# Reading a minibinder interface, one substitution at a time

The target is bacterial phosphoribosylglycinamide formyltransferase, and the binder is a 67-residue minibinder.

Target sequence: MASDDSSPKPLPIAVLLSGGGTTMLNLAKQIEAGTLNAQIKLVVASNDTSAAKGIERAEGLGLPCPVIRRKGHDDTAAFSQAIFDRVREAGCELVCLAGFLSLLSIPEDFEGRVMNIHPSLLPAFGGKGMHGRHVHEAVLNAGAKVSGCTVHIADNTYDTGPILVQKTCPVLPGDDADALAARVFEQECLAYPEAVAAFAEGRVKFHDGIAVVE

Starting design, the first reference: EIDLDELFEETSKKAIKKLKELGYDTSDVDLSASYNDKKQRLSVSIKLDENGDYAYYEDDKLTLRKK

Predicted starting complex, target first:
Amino acid sequence: MASDDSSPKPLPIAVLLSGGGTTMLNLAKQIEAGTLNAQIKLVVASNDTSAAKGIERAEGLGLPCPVIRRKGHDDTAAFSQAIFDRVREAGCELVCLAGFLSLLSIPEDFEGRVMNIHPSLLPAFGGKGMHGRHVHEAVLNAGAKVSGCTVHIADNTYDTGPILVQKTCPVLPGDDADALAARVFEQECLAYPEAVAAFAEGRVKFHDGIAVVE
Amino acid sequence: EIDLDELFEETSKKAIKKLKELGYDTSDVDLSASYNDKKQRLSVSIKLDENGDYAYYEDDKLTLRKK
């Protein structure tokens, strides 16, 4: 009787960040716990000031974390080429955006292989100018009673691309943006690993531009 | 086209400078961005310590917030 499980090898992923890296930490925690069959092979930080904590966290995990700045490249395409060259060199099959603030020009060989998480229920409260705490402020100002997060395949624009996972949370009486953000983040910590696992297991299918997670 | 990452970094440097002038230890702060497209301005929230105290930097003004 063979005891060797033919489980798929861990999905090699890259994580891109511009800030504190709490999304990266969550993915790493799920991998360490054995609940996400992936391996972070590369972390890319877009700066070394506002991302200093994220870089420290990546280094504490023993992960390579080069800094690749948009400034210093002629355009988005050259910047993106520098990033995706490192991603290919590391053997990554999926790129996870984790608080990454720069636009990317996604190359053809990574179409459908870049994920992002947004702290609202897209298509609501998405698009240009909808980042971080401002998203939660917009939800509260609109009087919405339900919020949440969306993991989607990224394309070359803000917050567009096929939706993979959405998770909801209530907006409670007396919430401020910080309280709502924390509650949404709890759902982000469940949603992102779920989407990565679905990709790793070959369960993401596309039908007429819509993702169906089987 | 505005590079929000560059703006986040520039704003964070200003916020850290003001925190240092006020005597705060900035060696281990956790920073997050918020962008207001109507004002074309980025704000930075700075988690100062494990007690949940925050600083908020917007429009060259630093506001300290207690949890």

Every structure and every verdict below is a structure prediction model's view of the interface, not a laboratory measurement.

## Asp5Thr

Should Asp5Thr be considered a gain-of-binding variant? No, it is predicted to lose binding, and by a large margin. Asp5 sits in the binder's first helix, where it hydrogen-bonds to target Ser18, Ser46 and Asn47 and packs against Ser46 and Leu101. Thr5 still bonds to Ser46 and adds Ser102, but gives up Ser18 and the packing on Leu101. That lost packing may contribute, though the contacts don't explain so large a drop. The reference stays as it is.

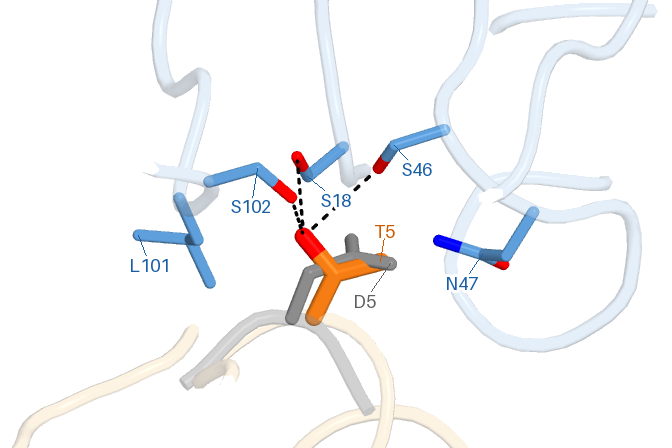
Asp5Thr, with the old side chain in gray, the new one in orange and target residues Ser18, Ser46, Asn47, Leu101 and Ser102 in blue. Dashes in these pictures mark polar contacts in a single prediction; the text counts only contacts that most of the models share.

## Asp37Pro

Does Asp37Pro, in the loop after the binder's first strand, make the binder stick better to the target? Yes, the modelled binding improves. Asp37 rests on target Gly129; Pro37 covers both Gly129 and Met130. Elsewhere, Leu4 and Tyr35 lose their packing on His131, so the change isn't free. Probably an uncharged, fairly greasy side chain suits the neighborhood of Met130 better than an acid does. This candidate becomes the new reference.

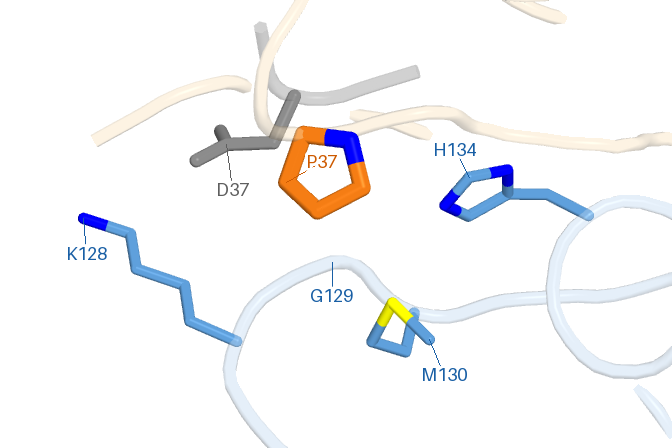
Asp37Pro, shown with target residues Lys128, Gly129, Met130 and His134.

## Ala33Gly

Would ordering Ala33Gly give a better binder than the reference? No, the prediction is a far worse one. Ala33, in the first strand, lightly touches target Leu101, His131, Gly132 and Arg133. Gly33 reaches only Gly132 and Arg133, and nearby Tyr35 loses its backbone-to-backbone hydrogen bonding with His131. Glycine has no side chain and is unusually flexible, so it may loosen the strand just where it lies along the target. The reference is unchanged.

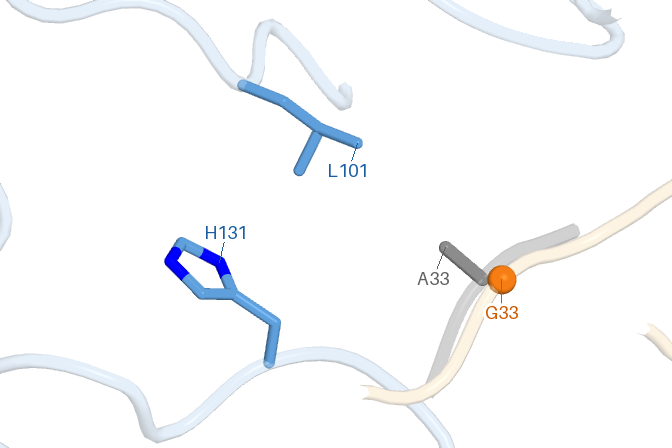
Ala33Gly, shown with target residues Leu101 and His131.

## Leu31Arg

Should Leu31Arg, also in the first strand, be considered a gain-of-binding variant? No, it is expected to lose binding. Leu31 packs on target Ser50. Arg31 keeps that contact, and its side chain adds a hydrogen bond to the backbone of Thr49. Around it, Leu4 picks up Gly129 while Pro37 lets it go. A likely reason is that a long, charged side chain pays a price for leaving water that one new bond doesn't repay. The reference keeps Leu31.

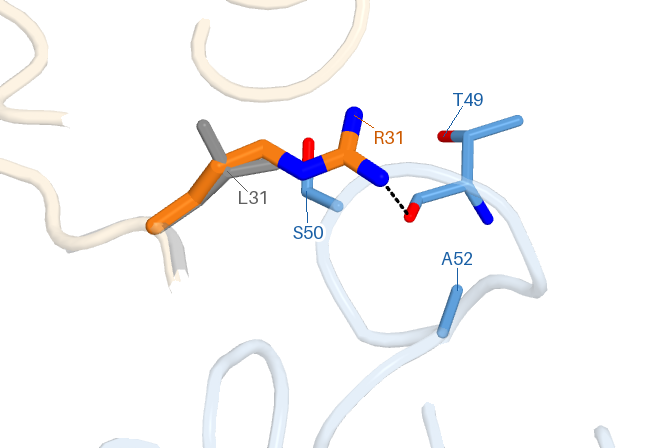
Leu31Arg, shown with target residues Thr49, Ser50 and Ala52.

## Leu4Phe/Tyr54Phe

Does the pair Leu4Phe/Tyr54Phe make the binder stick better? No, the pair is predicted to make binding worse. In the first helix, Leu4 only grazes target Leu101 and Gly129, whereas Phe4 packs on Lys128, Gly129 and His131. In the third strand, Tyr54 hydrogen-bonds to Asp178; Phe54 can only pack there. Tyr35 gains His131, and Pro37 loses Gly129. The larger ring at position 4 may crowd its surroundings, but the two substitutions arrive together and neither can be singled out. The reference stands.

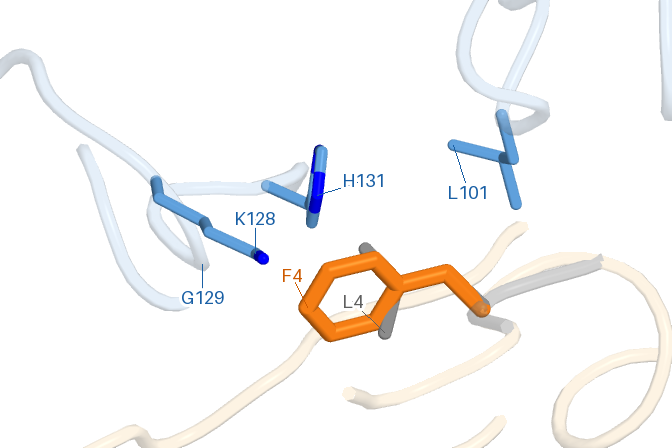
Leu4Phe, shown with target residues Leu101, Lys128, Gly129 and His131.

## Asp5Ala/Glu6Asp

Would ordering Asp5Ala/Glu6Asp, two neighbors in the first helix, give a better binder? Yes, a better one by prediction. Asp5 gives up its hydrogen bonds to target Ser18, Ser46 and Asn47, and Ala5 packs on Leu101 instead. Glu6 merely brushes Lys71, while Asp6 packs on it and its side chain hydrogen-bonds to the Lys71 backbone. Asp3 also gains packing on Ser102. The shorter acid may simply be a better length for Lys71, but nothing here separates its share from that of Ala5. Both substitutions carry forward into the new reference.

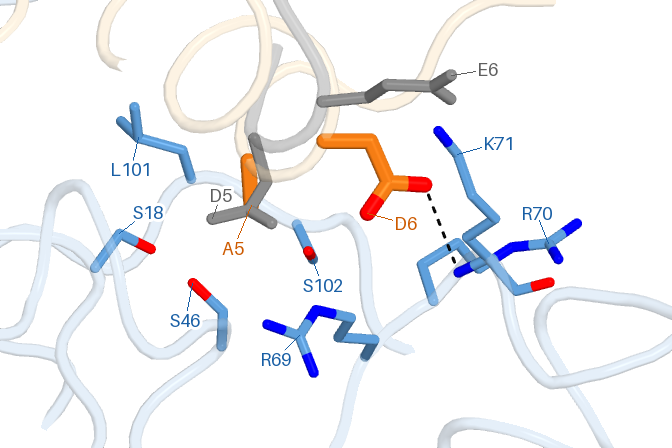
Asp5Ala/Glu6Asp, shown with target residues Ser18, Ser46, Arg69, Arg70, Lys71, Leu101 and Ser102.

## Lys13Gly/Ala33Tyr

Should Lys13Gly/Ala33Tyr be considered a gain-of-binding variant? No, the computed result is a loss. Lys13, in the first helix, packs on target Thr49, which Gly13 scarcely reaches. Tyr33 packs on Leu101 and His131, more firmly than Ala33 does. Yet Asp30 loses its salt bridge with Arg57 and its packing on Lys53, and Glu9 trades Thr49 for Arg69. Pro37 gains His134. The bulk of tyrosine may push the strand out of place, though the glycine could equally be at fault. The reference holds.

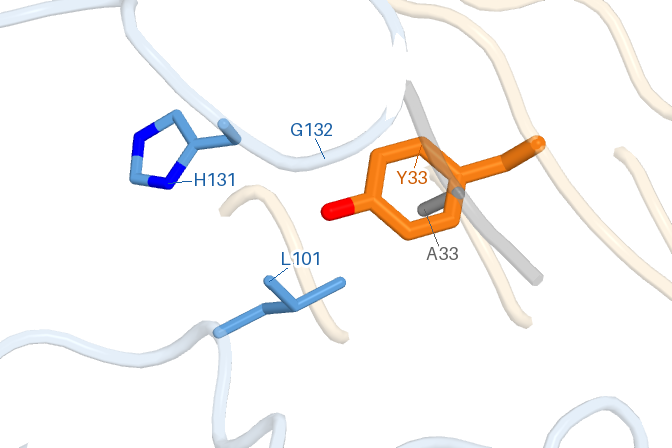
Ala33Tyr, shown with target residues Leu101, His131 and Gly132.

## Leu42Met

Does Leu42Met make the binder stick better? No, predicted binding stays roughly where it was. Position 42 lies in the second strand and has no steady contact with the target, before or after. Swapping one greasy side chain for another of similar size, away from the interface, plausibly changes little. The reference keeps Leu42.

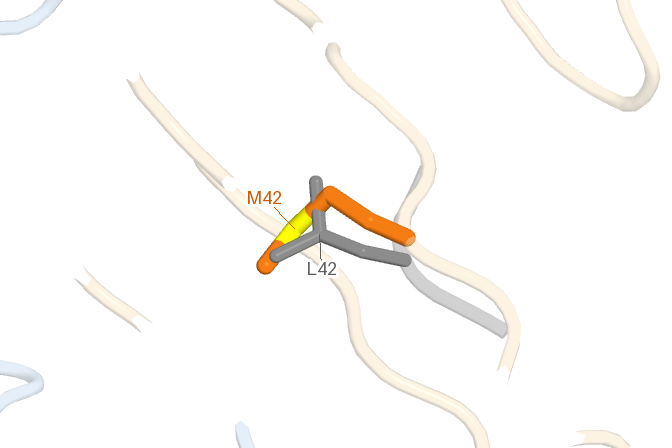
Leu42Met, with no target residue close enough to be drawn.

## Ala33Gly beside Ala5 and Asp6

Would ordering Ala33Gly on the updated reference give a better binder? No, a worse one is predicted. Gly33 still brushes target His131, Gly132 and Arg133 but no longer reaches Leu101. Tyr35 again loses its backbone pairing with His131, and Glu9 loses its packing on Thr49. A new salt bridge between Glu1 and Lys128 doesn't make up for this. The flexibility of glycine remains a reasonable suspect. The reference retains Ala33.

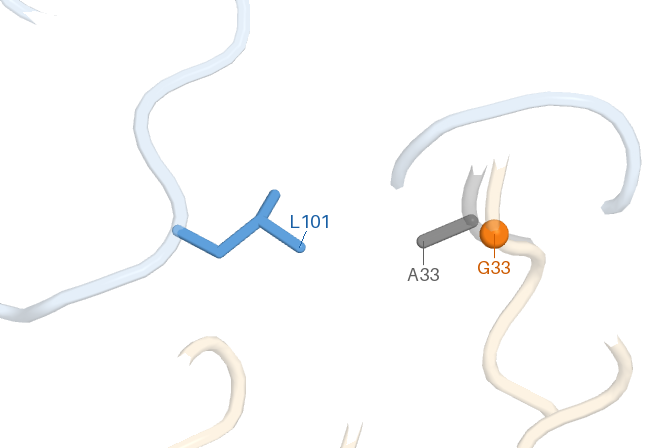
Ala33Gly on the updated reference, shown with target residue Leu101.

## Tyr56Phe

Should Tyr56Phe, in the third strand, be considered a gain-of-binding variant? No, binding is predicted to be neutral. Tyr56 lightly touches target Arg133, and so does Phe56. The only chemical difference is the hydroxyl, which seems to do little for binding here. The reference keeps Tyr56.

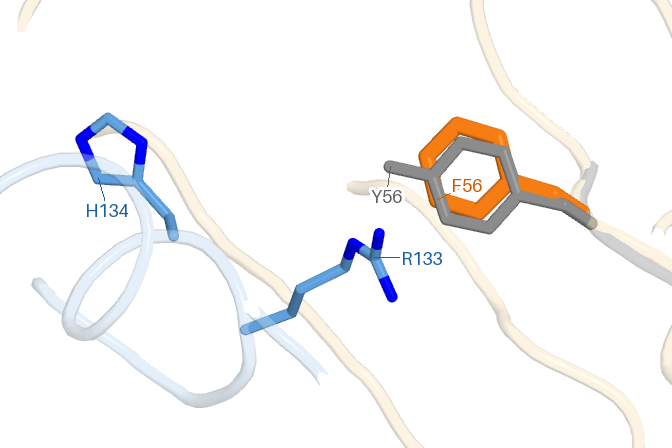
Tyr56Phe, shown with target residues Arg133 and His134.

## Leu4Ser/Arg41Leu

Does Leu4Ser/Arg41Leu make the binder stick better? No, it makes the modelled binding worse. Both Leu4 and Ser4 pack on target Leu101, and position 41, in the second strand, has no steady contact either way. The losses appear nearby: Tyr35 drops its backbone pairing with His131, Asn36 leaves His134, and Pro37 swaps Gly129 for His134. Serine is small and polar, so it probably offers Leu101 a poorer partner, though Arg41Leu isn't ruled out as a contributor. The reference is unchanged.

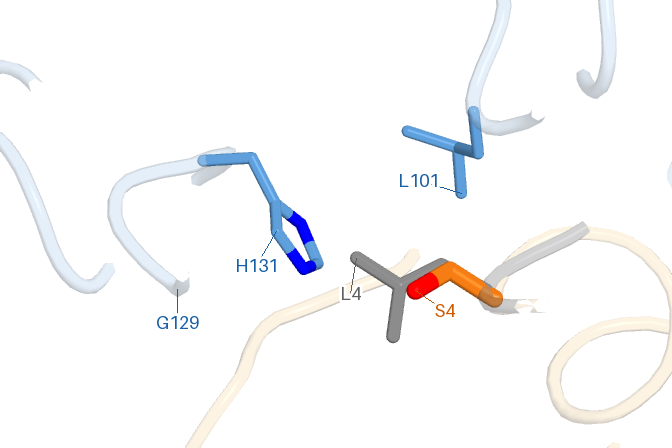
Leu4Ser, shown with target residues Leu101, Gly129 and His131.

## Leu31Met

Would ordering Leu31Met give a better binder? Yes, the prediction favors it as a better one. Leu31 lightly touches target Gly19, Gly20, Thr49 and Ser50. Met31 packs on Ser50, and its backbone hydrogen-bonds with that of Gly20. Leu4 gains Gly129 as Pro37 loses it. Methionine stays greasy but is slimmer and more flexible than leucine, which may let the strand settle closer. Met31 joins the reference.

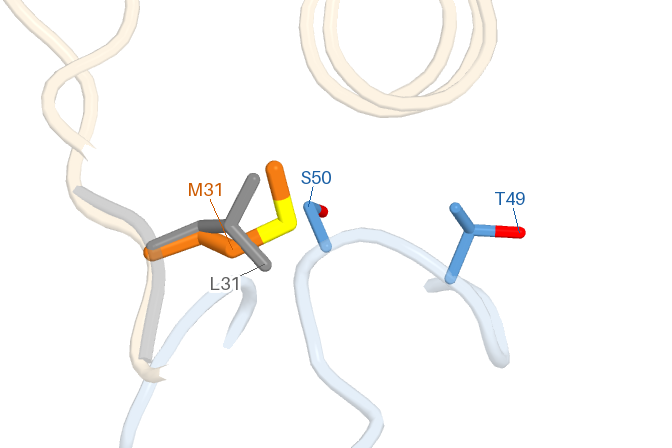
Leu31Met, shown with target residues Thr49 and Ser50.

## Ala33Gly/Tyr56Phe

Should Ala33Gly/Tyr56Phe be considered a gain-of-binding variant? No, it is predicted to lose binding. Gly33 no longer touches target Leu101 or His131, and Phe56 has no steady contact where Tyr56 brushes Arg133. Leu4 loses Gly129, Phe8 loses Gly19, and Pro37 moves from Lys128 to Gly129. Since Tyr56Phe alone is neutral on an earlier reference, the glycine is the likelier cause, but this pair can't prove it. The reference remains.

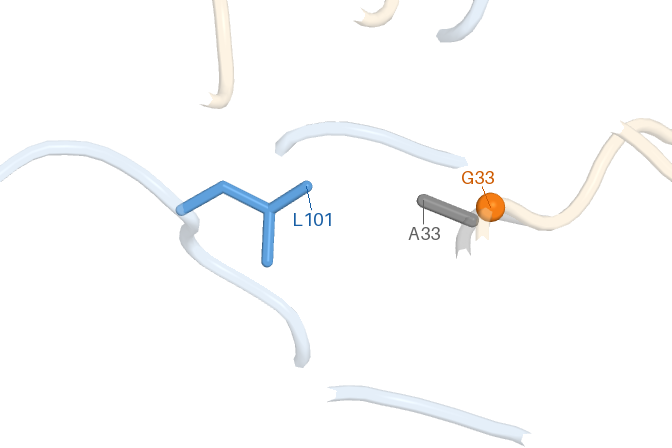
Ala33Gly, from the pair with Tyr56Phe, shown with target residue Leu101.

## Asp28Asn/Tyr56Phe

Does Asp28Asn/Tyr56Phe make the binder stick better? No, the expected binding is worse. Asp28, in a loop, forms a salt bridge with target Lys53, although Glu56 sits close by with the same charge. Asn28 still hydrogen-bonds to Lys53 and packs on it, but without the charge. Phe56 loses its light touch on Arg133, Leu4 loses Gly129, and Pro37 trades Lys128 for Gly129. Losing the attraction to Lys53 is a plausible cost, though the two substitutions aren't separated. The reference keeps Asp28.

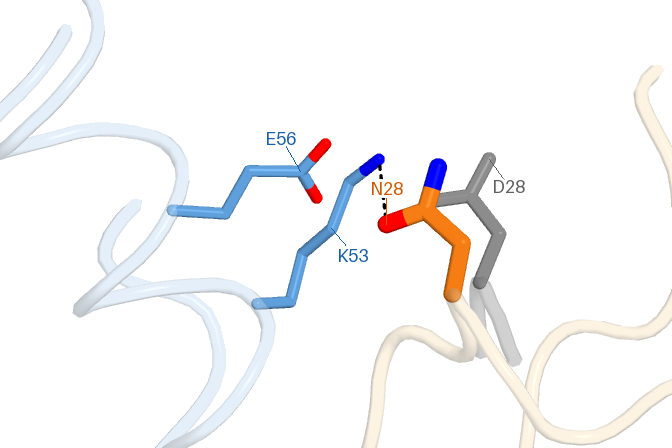
Asp28Asn, shown with target residues Lys53 and Glu56.

## Arg65Lys

Would ordering Arg65Lys, in the fourth strand, give a better binder? No, an equivalent one is predicted. Arg65 grazes target Asp178, while Lys65 instead sits near Arg133, which has the same charge. Both side chains are positive and neither is firmly engaged, which may be why so little changes. The reference keeps Arg65.

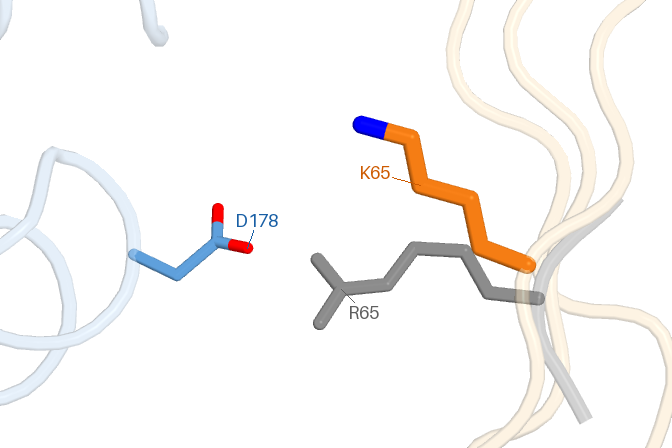
Arg65Lys, shown with target residue Asp178.

## Asn36Asp/Tyr54Thr

Should Asn36Asp/Tyr54Thr be considered a gain-of-binding variant? No, predicted binding is neutral. Asn36, in the first strand, packs on target His134, and Asp36 does too. Tyr54 brushes Asp178, which Thr54 is too short to reach steadily. Nearby, Tyr56 now packs on Arg133 and hydrogen-bonds to Asp178, and Arg65 forms a salt bridge with Asp176. These gains may offset whatever is lost. The reference stays.

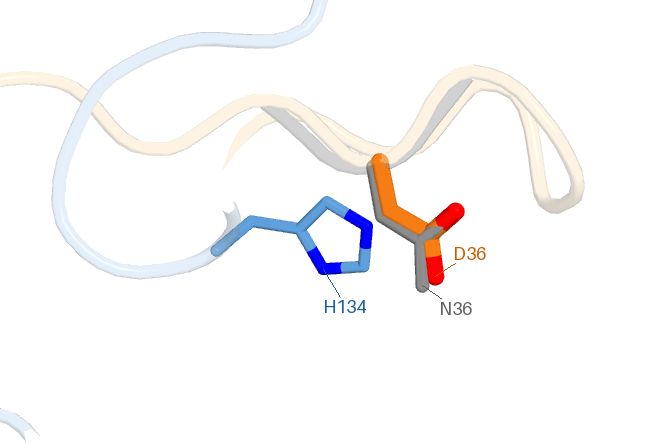
Asn36Asp, shown with target residue His134.

## Ala33Gly beside Met31

Does Ala33Gly make the binder stick better once Met31 is in place? No, it makes predicted binding worse. Gly33 loses its touch on target Leu101 and Arg133. Ser34 packs on Gly132, and its side chain gains hydrogen bonds to the backbones of His131 and Arg133, yet the result still falls. Extra bonds next door apparently don't replace what alanine supplies, perhaps a stiffer strand. The reference is unchanged.

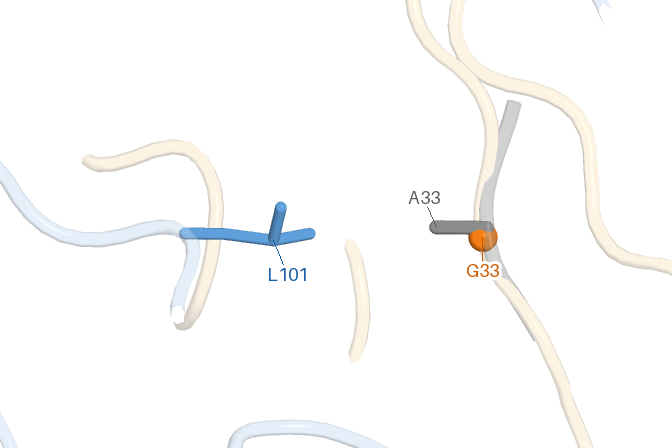
Ala33Gly on the reference with Met31, shown with target residue Leu101.

## The design that remains

The best design overall is the last reference, carrying Asp5Ala, Glu6Asp, Leu31Met and Asp37Pro. It is predicted to be far better than the starting design.

Final design: EIDLADLFEETSKKAIKKLKELGYDTSDVDMSASYNPKKQRLSVSIKLDENGDYAYYEDDKLTLRKK

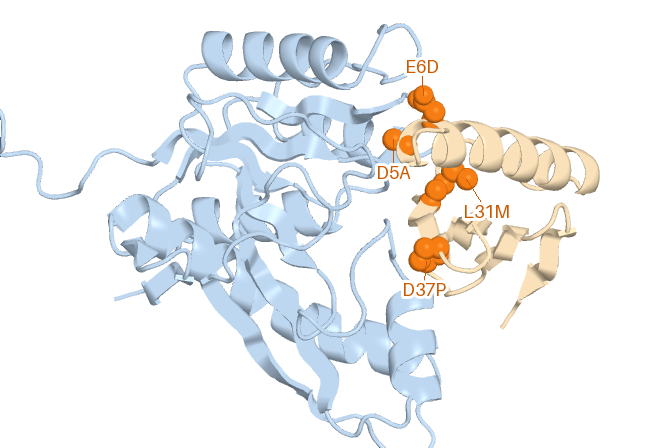
The whole final complex, with the target in pale blue, the binder in pale orange and the side chains that differ from the start as orange spheres.

## What this target wants from a binder

The predictions favor a binder that lays its first helix and first strand against the target. On the helix, position 4 seems to want a mid-sized greasy side chain near Leu101: candidates with phenylalanine or serine there both fall, though each carries a second substitution. Position 5 favors small alanine over threonine, and position 6 a short acid beside Lys71, with the caveat that Ala5 and Asp6 are only tested together.

On the strand, position 31 wants a flexible greasy side chain near Ser50, not a charged one. Position 33 wants alanine: glycine falls every time, and tyrosine falls in a pair. In the loop that follows, proline at 37 suits Gly129 and Met130 better than an acid.

Charge matters at the edge. An acid at position 28 faces Lys53, and its neutral counterpart does worse, again in a pair. Positions 42, 56 and 65 tolerate similar replacements, so they offer little to gain from such swaps.

Avoid glycine in the strand, and don't judge a substitution by new contacts alone: several candidates gain hydrogen bonds or packing and are still predicted to bind less well.